# Reading a nanobody interface on an aspartyl protease

The nanobody covers a patch of its target, an aspartyl protease, where strands meet short helical stretches. Exposed valines and leucines lie beside glutamates and accessible backbone groups.

Target sequence: MATFEWGNVNIRGEVKIELGINDLLSFDVDGIPYSITLDTGTYVTVRELHTSEFVEALSQKVIAQQIPIDVLLGGSLDDQGKVNYIVFNHKNPNGKITNFRGTMKSLIFK

Starting nanobody: QVQLQESGGGLVQPGGSLRLSCAASGFTFSNYYMSWVRQAPGEGREWVSSIFRSGTIKYYADSVKGRFTIARDNVKNTLYLLMDSLKSDDTAVYYCARVESKTREISWGQGTQVTVSS

Structure prediction before any mutation:
Amino acid sequence: MATFEWGNVNIRGEVKIELGINDLLSFDVDGIPYSITLDTGTYVTVRELHTSEFVEALSQKVIAQQIPIDVLLGGSLDDQGKVNYIVFNHKNPNGKITNFRGTMKSLIFK
Amino acid sequence: QVQLQESGGGLVQPGGSLRLSCAASGFTFSNYYMSWVRQAPGEGREWVSSIFRSGTIKYYADSVKGRFTIARDNVKNTLYLLMDSLKSDDTAVYYCARVESKTREISWGQGTQVTVSS
């Protein structure tokens, strides 16, 4: 029973997005395909204060398309690992998020 | 000149509540993520909570989750920490923090003392 879809690439520090190179993330929510893109820029995650421009930018795109998911910053100062991951959470606990793909995928999933 | 001024600390009994405030000036408050960090005597600094720019995305340390609430008022340029169900382990100096993402420089307030004692 999975309620969260965890990324497994450490996003701590800088993530650099360049239009047309690594800016596209696609996935299915309850079988419906969605795509989001980020603008060219450097997106900083500060683990010590649990803040992330990358998470915020993805969250804003999700909200703008009314996709029924949350994008969350995983990892904290309380974890045994000193890393941060992107976490995707369906707003319906029985819902599914599947088929992550696109040029941004490798920045989030190994 | 970034300025952060904490207030609202004090002495409270276990189970009590406090509301901390952090008045911000010298920068465009709404453009910055804000955090609360605490330091108990003889301890390192412990991250408590962070709030993103619009105020809708919030995170908490496991030790305070469900008891503390972070909030911000981007009109009044003020950060808040509402602390409920306080325990002796919450005793610390509480600092308001702003992070400059490009340089990763952290600006700190002077701190406000919270003491939870019977």

Numbering is sequential along each chain and follows no antibody scheme. All structures and outcomes here are computed predictions, not laboratory measurements.

Each candidate is made from, and compared with, the best design so far, called the template. Substitutions are always in the binder, and target residues are marked as such.

## 1. R53N

Binder R53, in CDR2, forms salt bridges with target E53 and E56. There is reason to expect that R53N makes binding much weaker. No reliable pose emerges, probably because short, neutral asparagine cannot replace arginine's reach and charge.

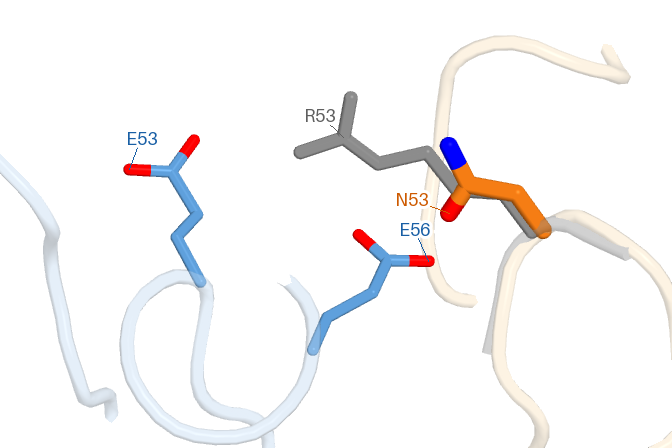
R53N laid onto the template's pose, with the old side chain gray, the new one orange, and target E53 and E56 blue. Each close-up shows one of several predicted models, with close polar atoms joined by dashes; the text goes by what most predictions agree on, which may be fewer bonds.

## 2. R104D

Binder R104, in CDR3, only grazes target G13. Under R104D, predicted affinity drops sharply, and the binder's placement becomes uncertain. So slight a contact does not explain this, though aspartate may be repelled by the target's nearby acidic groups.

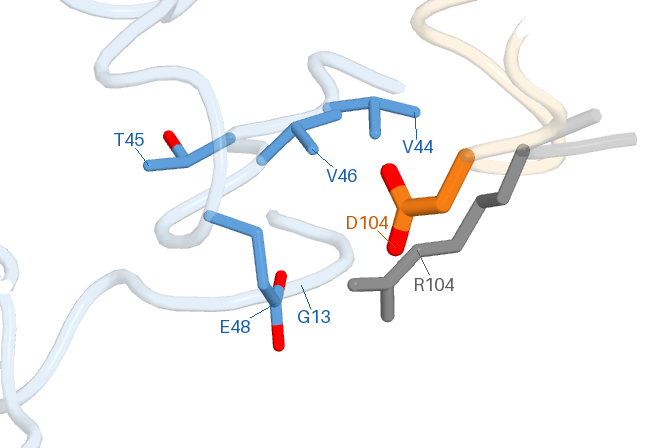
R104D laid onto the template's pose, near target G13, V44, T45, V46 and E48.

## 3. F52Y

Binder F52, in CDR2, rests against target T51, S52 and E56. For F52Y, the predicted direction of binding strength is upward. Tyrosine keeps that packing and adds hydrogen bonds to the backbone of target H50 and S52, the likely source of the gain. F52Y enters the template.

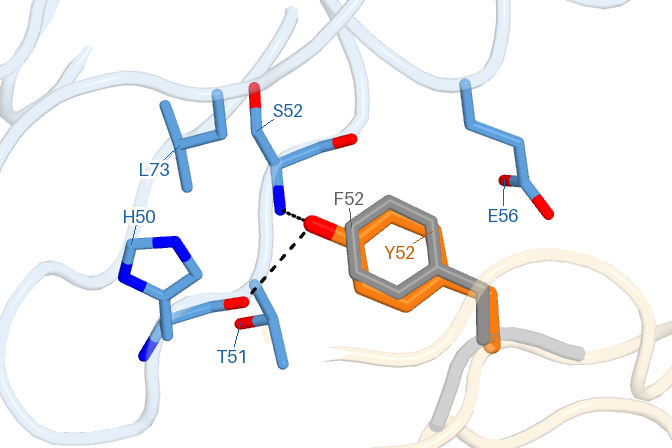
F52Y with target H50, T51, S52, E56 and L73.

## 4. Y33F

Binder Y33, in CDR1, lies against target T51, S52, E53 and E56, hydrogen bonding to target E56 and the E53 backbone. We can expect Y33F to make binding stronger.

The ring keeps its packing without those bonds, and binder R53 regains a salt bridge to target E53 that the template had lost. Perhaps the hydroxyl interfered with that pairing. Y33F is carried forward.

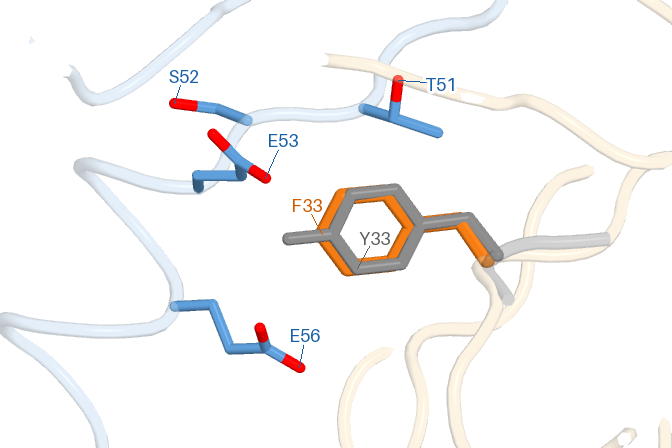
Y33F with target T51, S52, E53 and E56.

## 5. S50Y and I106M

Binder S50, in CDR2, hydrogen bonds to the backbone of target L49, a residue that binder I106 in CDR3 also contacts. Under S50Y and I106M, predicted affinity falls steeply. No dependable complex results. Tyrosine may be too bulky for the serine's place, but the two effects cannot be separated.

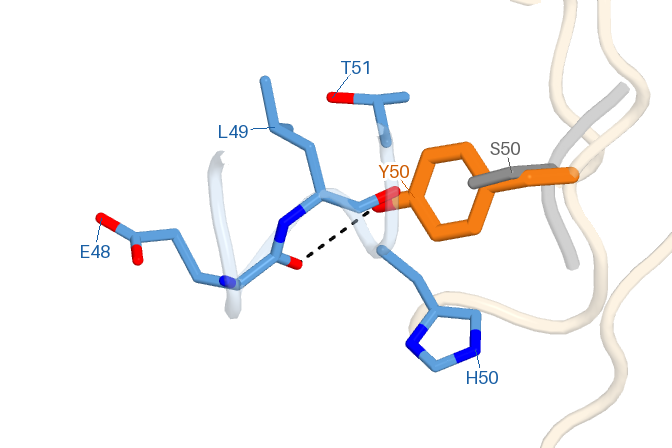
S50Y with target E48, L49, H50 and T51.

## 6. Y52N and Y59I

In CDR2, binder Y52 bonds to the backbone of target H50 and S52, while binder Y59 covers target H50 and L73 and bonds to the latter's backbone. For Y52N with Y59I, predicted binding points steeply downward. The pose is uncertain, plausibly because removing both rings takes away packing and hydrogen bonds together.

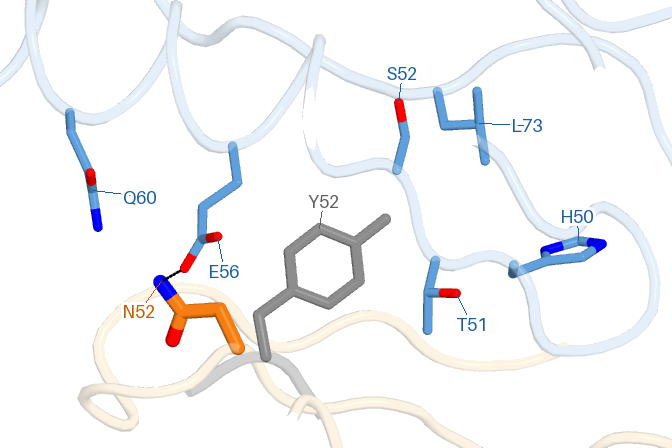
Y52N with target H50, T51, S52 and E56.

## 7. S35M

Binder S35, in CDR1, makes only faint contact with target L49 and T51. There is reason to expect much weaker binding with S35M. The binder finds no convincing placement. A small residue may be needed here simply to leave room for its neighbours.

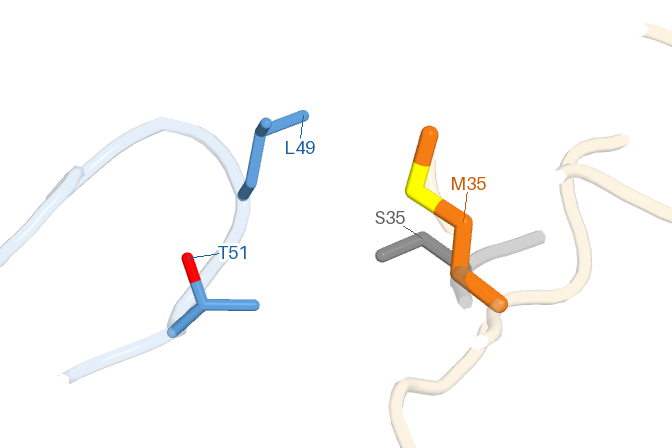
S35M with target L49 and T51.

## 8. S101L

Binder S101, in CDR3, sits against target V44 and E53. Under S101L, modelled affinity goes down. Leucine keeps these contacts and also reaches target V46, so the contacts alone do not explain the loss. Its branched shape may fit awkwardly.

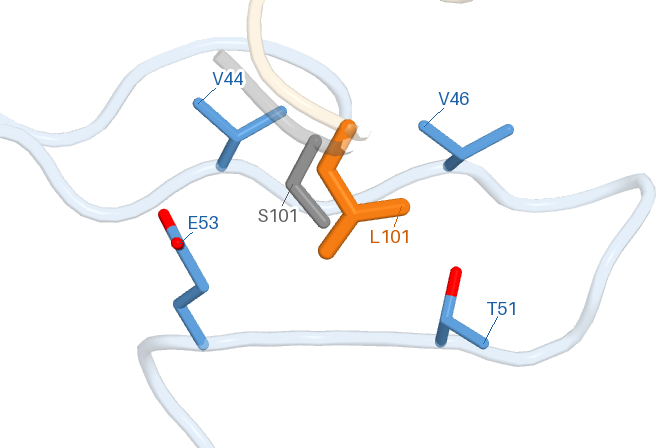
S101L with target V44, V46, T51 and E53.

## 9. S101P

The template still has S101 against target V44 and E53. For S101P, the predicted trend in binding is about level. Proline touches the same residues, suggesting that the loop tolerates its rigid ring and can spare the hydroxyl. The template keeps serine.

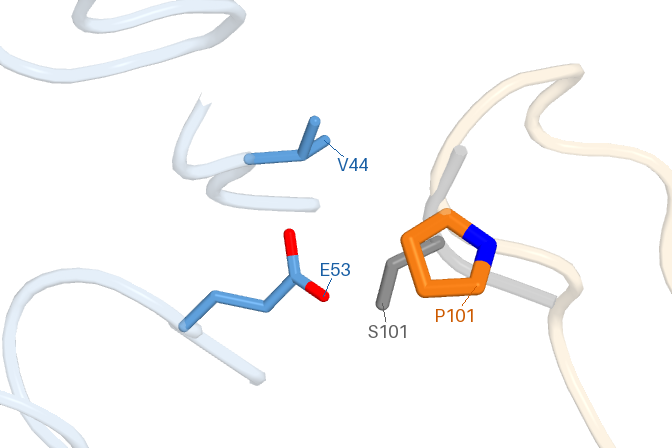
S101P with target V44 and E53.

## 10. S50G

S50G removes the binder side chain at a position that hydrogen bonds to the backbone of target L49. Binding is expected to become far weaker, and no trustworthy pose remains. Loss of that bond is a likely cause, although glycine may also loosen the binder's own backbone.

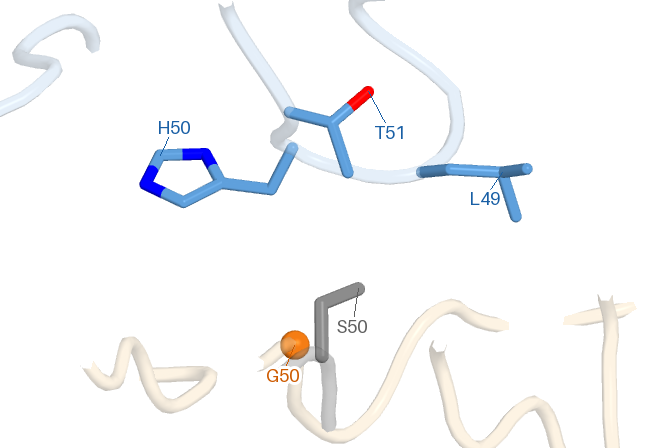
S50G with target L49, H50 and T51.

## 11. R53K and R104K

Binder R53 pairs with target E53 and E56, and its backbone bonds to the latter. Binder R104 skims target G13, V44 and T45. Under R53K and R104K, computed affinity declines.

K53 keeps the salt bridge to target E56 but loses the E53 pairing and the backbone bond, while K104 only brushes target V44. Arginine's broad charged group may span the glutamates better, though either substitution could contribute.

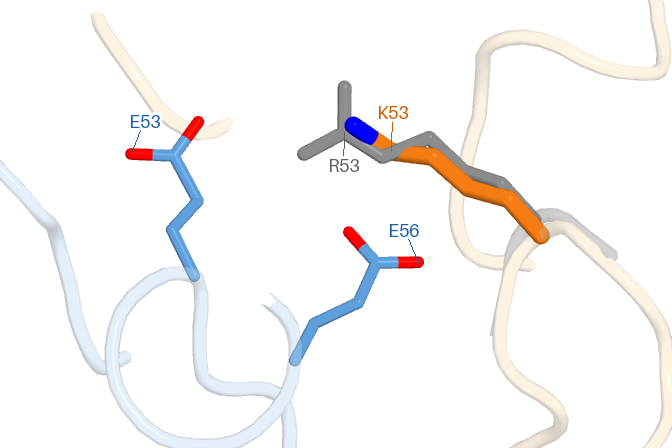
R53K with target E53 and E56.

## 12. V99A

Binder V99, in CDR3, leans on target L49. For V99A, the predicted direction of binding is downward.

Alanine contacts target V46 instead. Binder S35 now meets target L49, binder Y59 reaches target L72, and binder S101 trades packing for a hydrogen bond with target E53. These adjustments apparently fail to replace valine's nonpolar bulk.

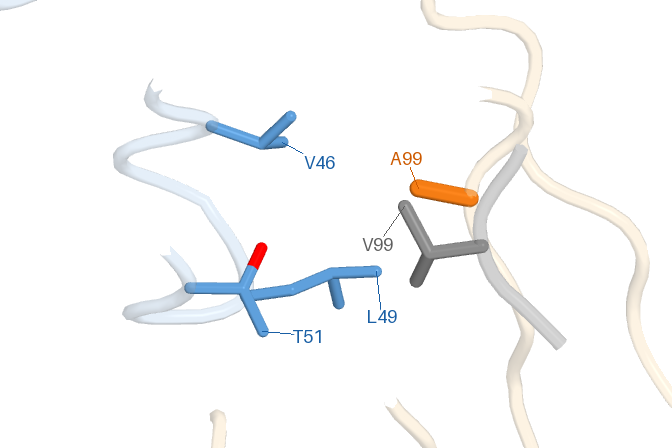
V99A with target V46, L49 and T51.

## 13. Y59K and I106Y

Binder Y59 lies over target H50 and L73, and binder I106 touches target L49. We can expect Y59K with I106Y to weaken binding greatly.

K59 keeps the bond to the target L73 backbone but loses the packing, while Y106 still meets target L49. Binder Y52 loses its bond to target H50, and binder S101 its packing against target E53. The missing ring at 59 may matter, but its effect is not isolated.

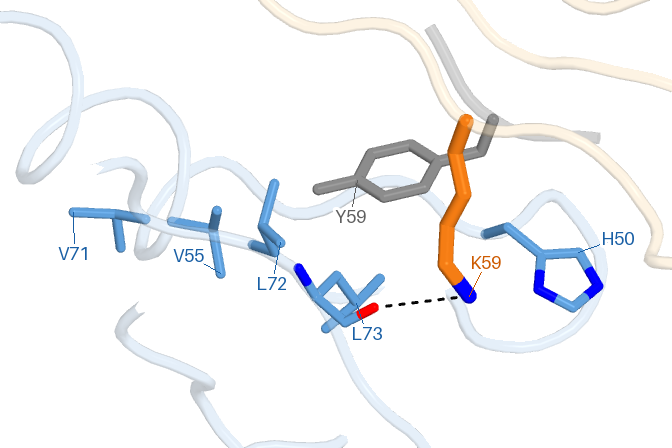
Y59K with target H50, V55, V71, L72 and L73.

## 14. I57L and Y59F

Binder I57, in CDR2, lightly touches target E56 and S59. Binder Y59 contacts target H50 and L73 and bonds to the L73 backbone. Under I57L and Y59F, predicted affinity goes up.

F59 gives up that bond and extends its packing to target L72, while L57 additionally brushes target V55, V71 and L72. A better nonpolar fit is plausible, with credit belonging to the pair. Both join the template.

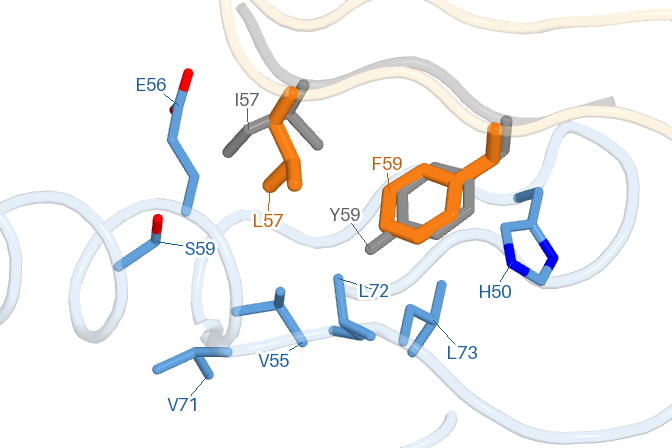
Y59F and I57L with target H50, V55, E56, S59, V71, L72 and L73.

## 15. S101W

S101W puts a large double ring where the binder's serine meets target V44 and E53. The predicted direction of binding is sharply downward.

Tryptophan gains no new partners. Binder S35 picks up target L49, but binder Y52 and F59 lose packing against target S52 and L72, respectively. The bulk probably shifts the wider interface.

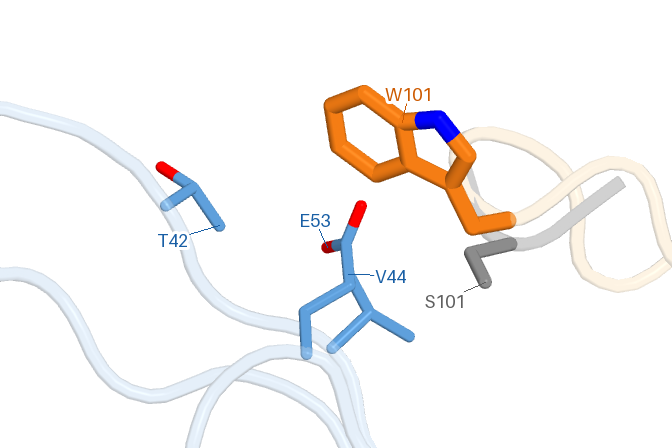
S101W with target T42, V44 and E53.

## 16. F33H and R104Y

Binder F33 covers target T51, S52, E53 and E56, while binder R104 grazes target G13, E14, V44 and V46. There is reason to expect that F33H with R104Y makes binding much weaker. The complex cannot be placed with confidence. A smaller, more polar ring at 33, the lost charge at 104, or both could be responsible.

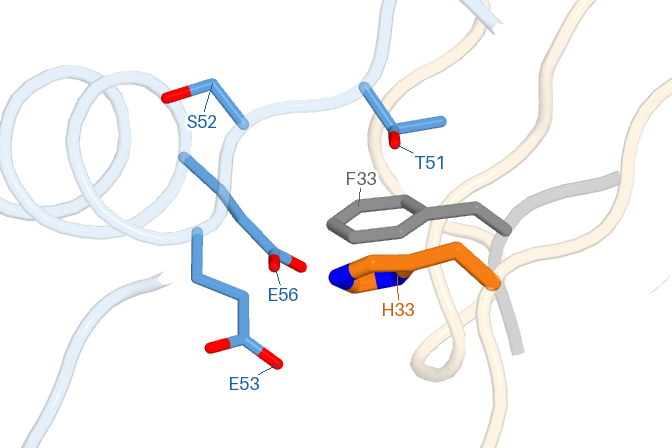
F33H with target T51, S52, E53 and E56.

## 17. F33Y and S35M

Binder F33 still rests on target T51, S52, E53 and E56, with binder S35 just reaching target L49 and T51. Under F33Y and S35M, modelled affinity falls a long way.

Y33 recovers its bonds to target E53 and E56, and binder L57, S101 and K102 gain contacts. However, M35 presses against target L49 while binder framework residue W47 loses its hold there, and binder R53 loses its salt bridge to target E53. In line with candidates 4 and 7, the new contacts may displace more useful ones.

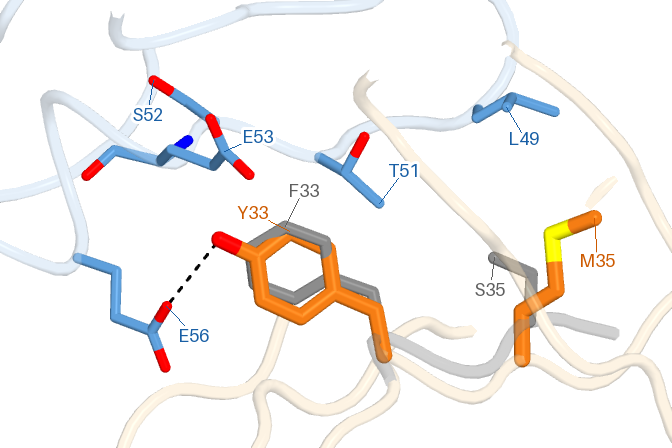
F33Y and S35M with target L49, T51, S52, E53 and E56.

## 18. S101M

S101M lengthens the binder side chain that touches target V44 and E53. For binding, the predicted direction is upward. Methionine keeps those contacts and adds target V46 and T51. Its flexible, unbranched chain may follow this surface in a way that leucine and tryptophan cannot. S101M enters the template.

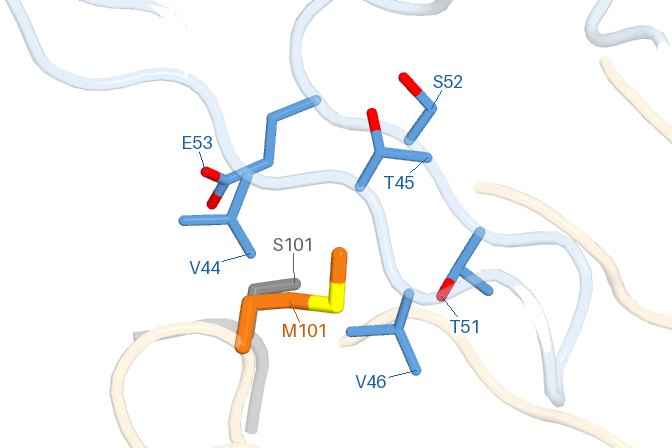
S101M with target V44, V46, T51 and E53.

## 19. M101F

Binder M101 lies across target V44, V46, T51 and E53. We can expect M101F to make binding weaker. Phenylalanine has the same partners, so the contacts leave the loss unexplained, although a rigid ring may adapt less well. Methionine stays.

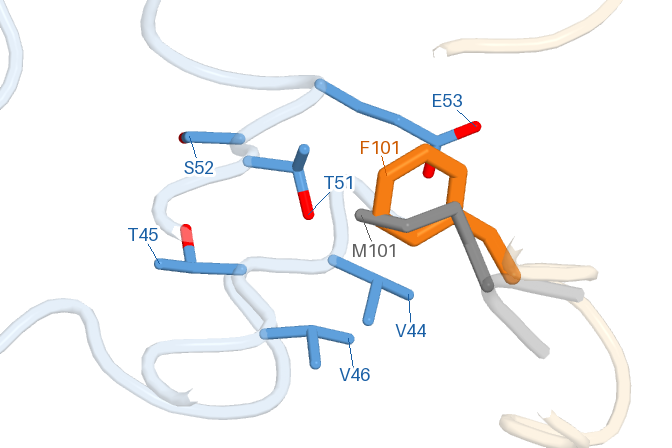
M101F with target V44, V46, T51 and E53.

## The resulting design

The best design is candidate 18, which carries Y33F, F52Y, I57L, Y59F and S101M. Its interface is modelled with confidence, and its predicted binding is far better than that of the start.

Final nanobody: QVQLQESGGGLVQPGGSLRLSCAASGFTFSNYFMSWVRQAPGEGREWVSSIYRSGTLKFYADSVKGRFTIARDNVKNTLYLLMDSLKSDDTAVYYCARVEMKTREISWGQGTQVTVSS

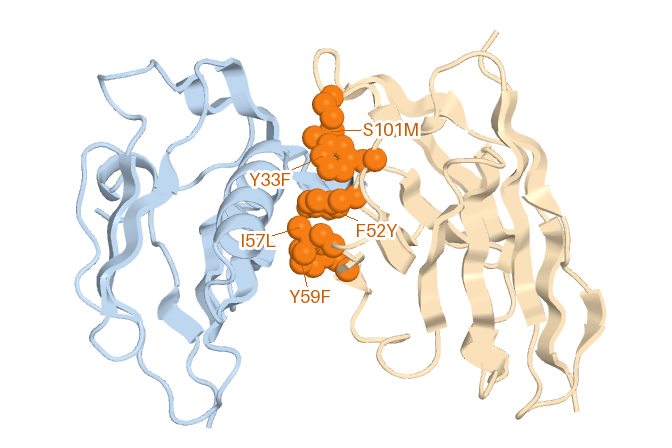
The whole final complex, with the target pale blue, the binder pale orange, and side chains that differ from the start as orange spheres.

## What this target wants from a binder

The predictions favor aromatic rings over target T51, S52 and E56: phenylalanine at binder position 33, and tyrosine at 52, where it can bond to the target backbone. Beside them, they favor arginine at 53 to pair with target E53 and E56.

Around target L49, the favored binder keeps W47 and S50 for backbone hydrogen bonds, V99 and I106 for nonpolar packing, and a small serine at 35. Binder L57 and F59 together suit the patch around target L72 and L73. At binder position 101, flexible methionine does best against target V44 and V46.

The predictions argue against glycine at binder position 50, asparagine at 53, alanine at 99, methionine at 35, aspartate at 104, and leucine or aromatic rings at 101. They also discourage giving up the rings at 52 and 59, although that evidence comes from paired substitutions. An added contact is no guarantee of better predicted binding, especially when it disturbs those already in place.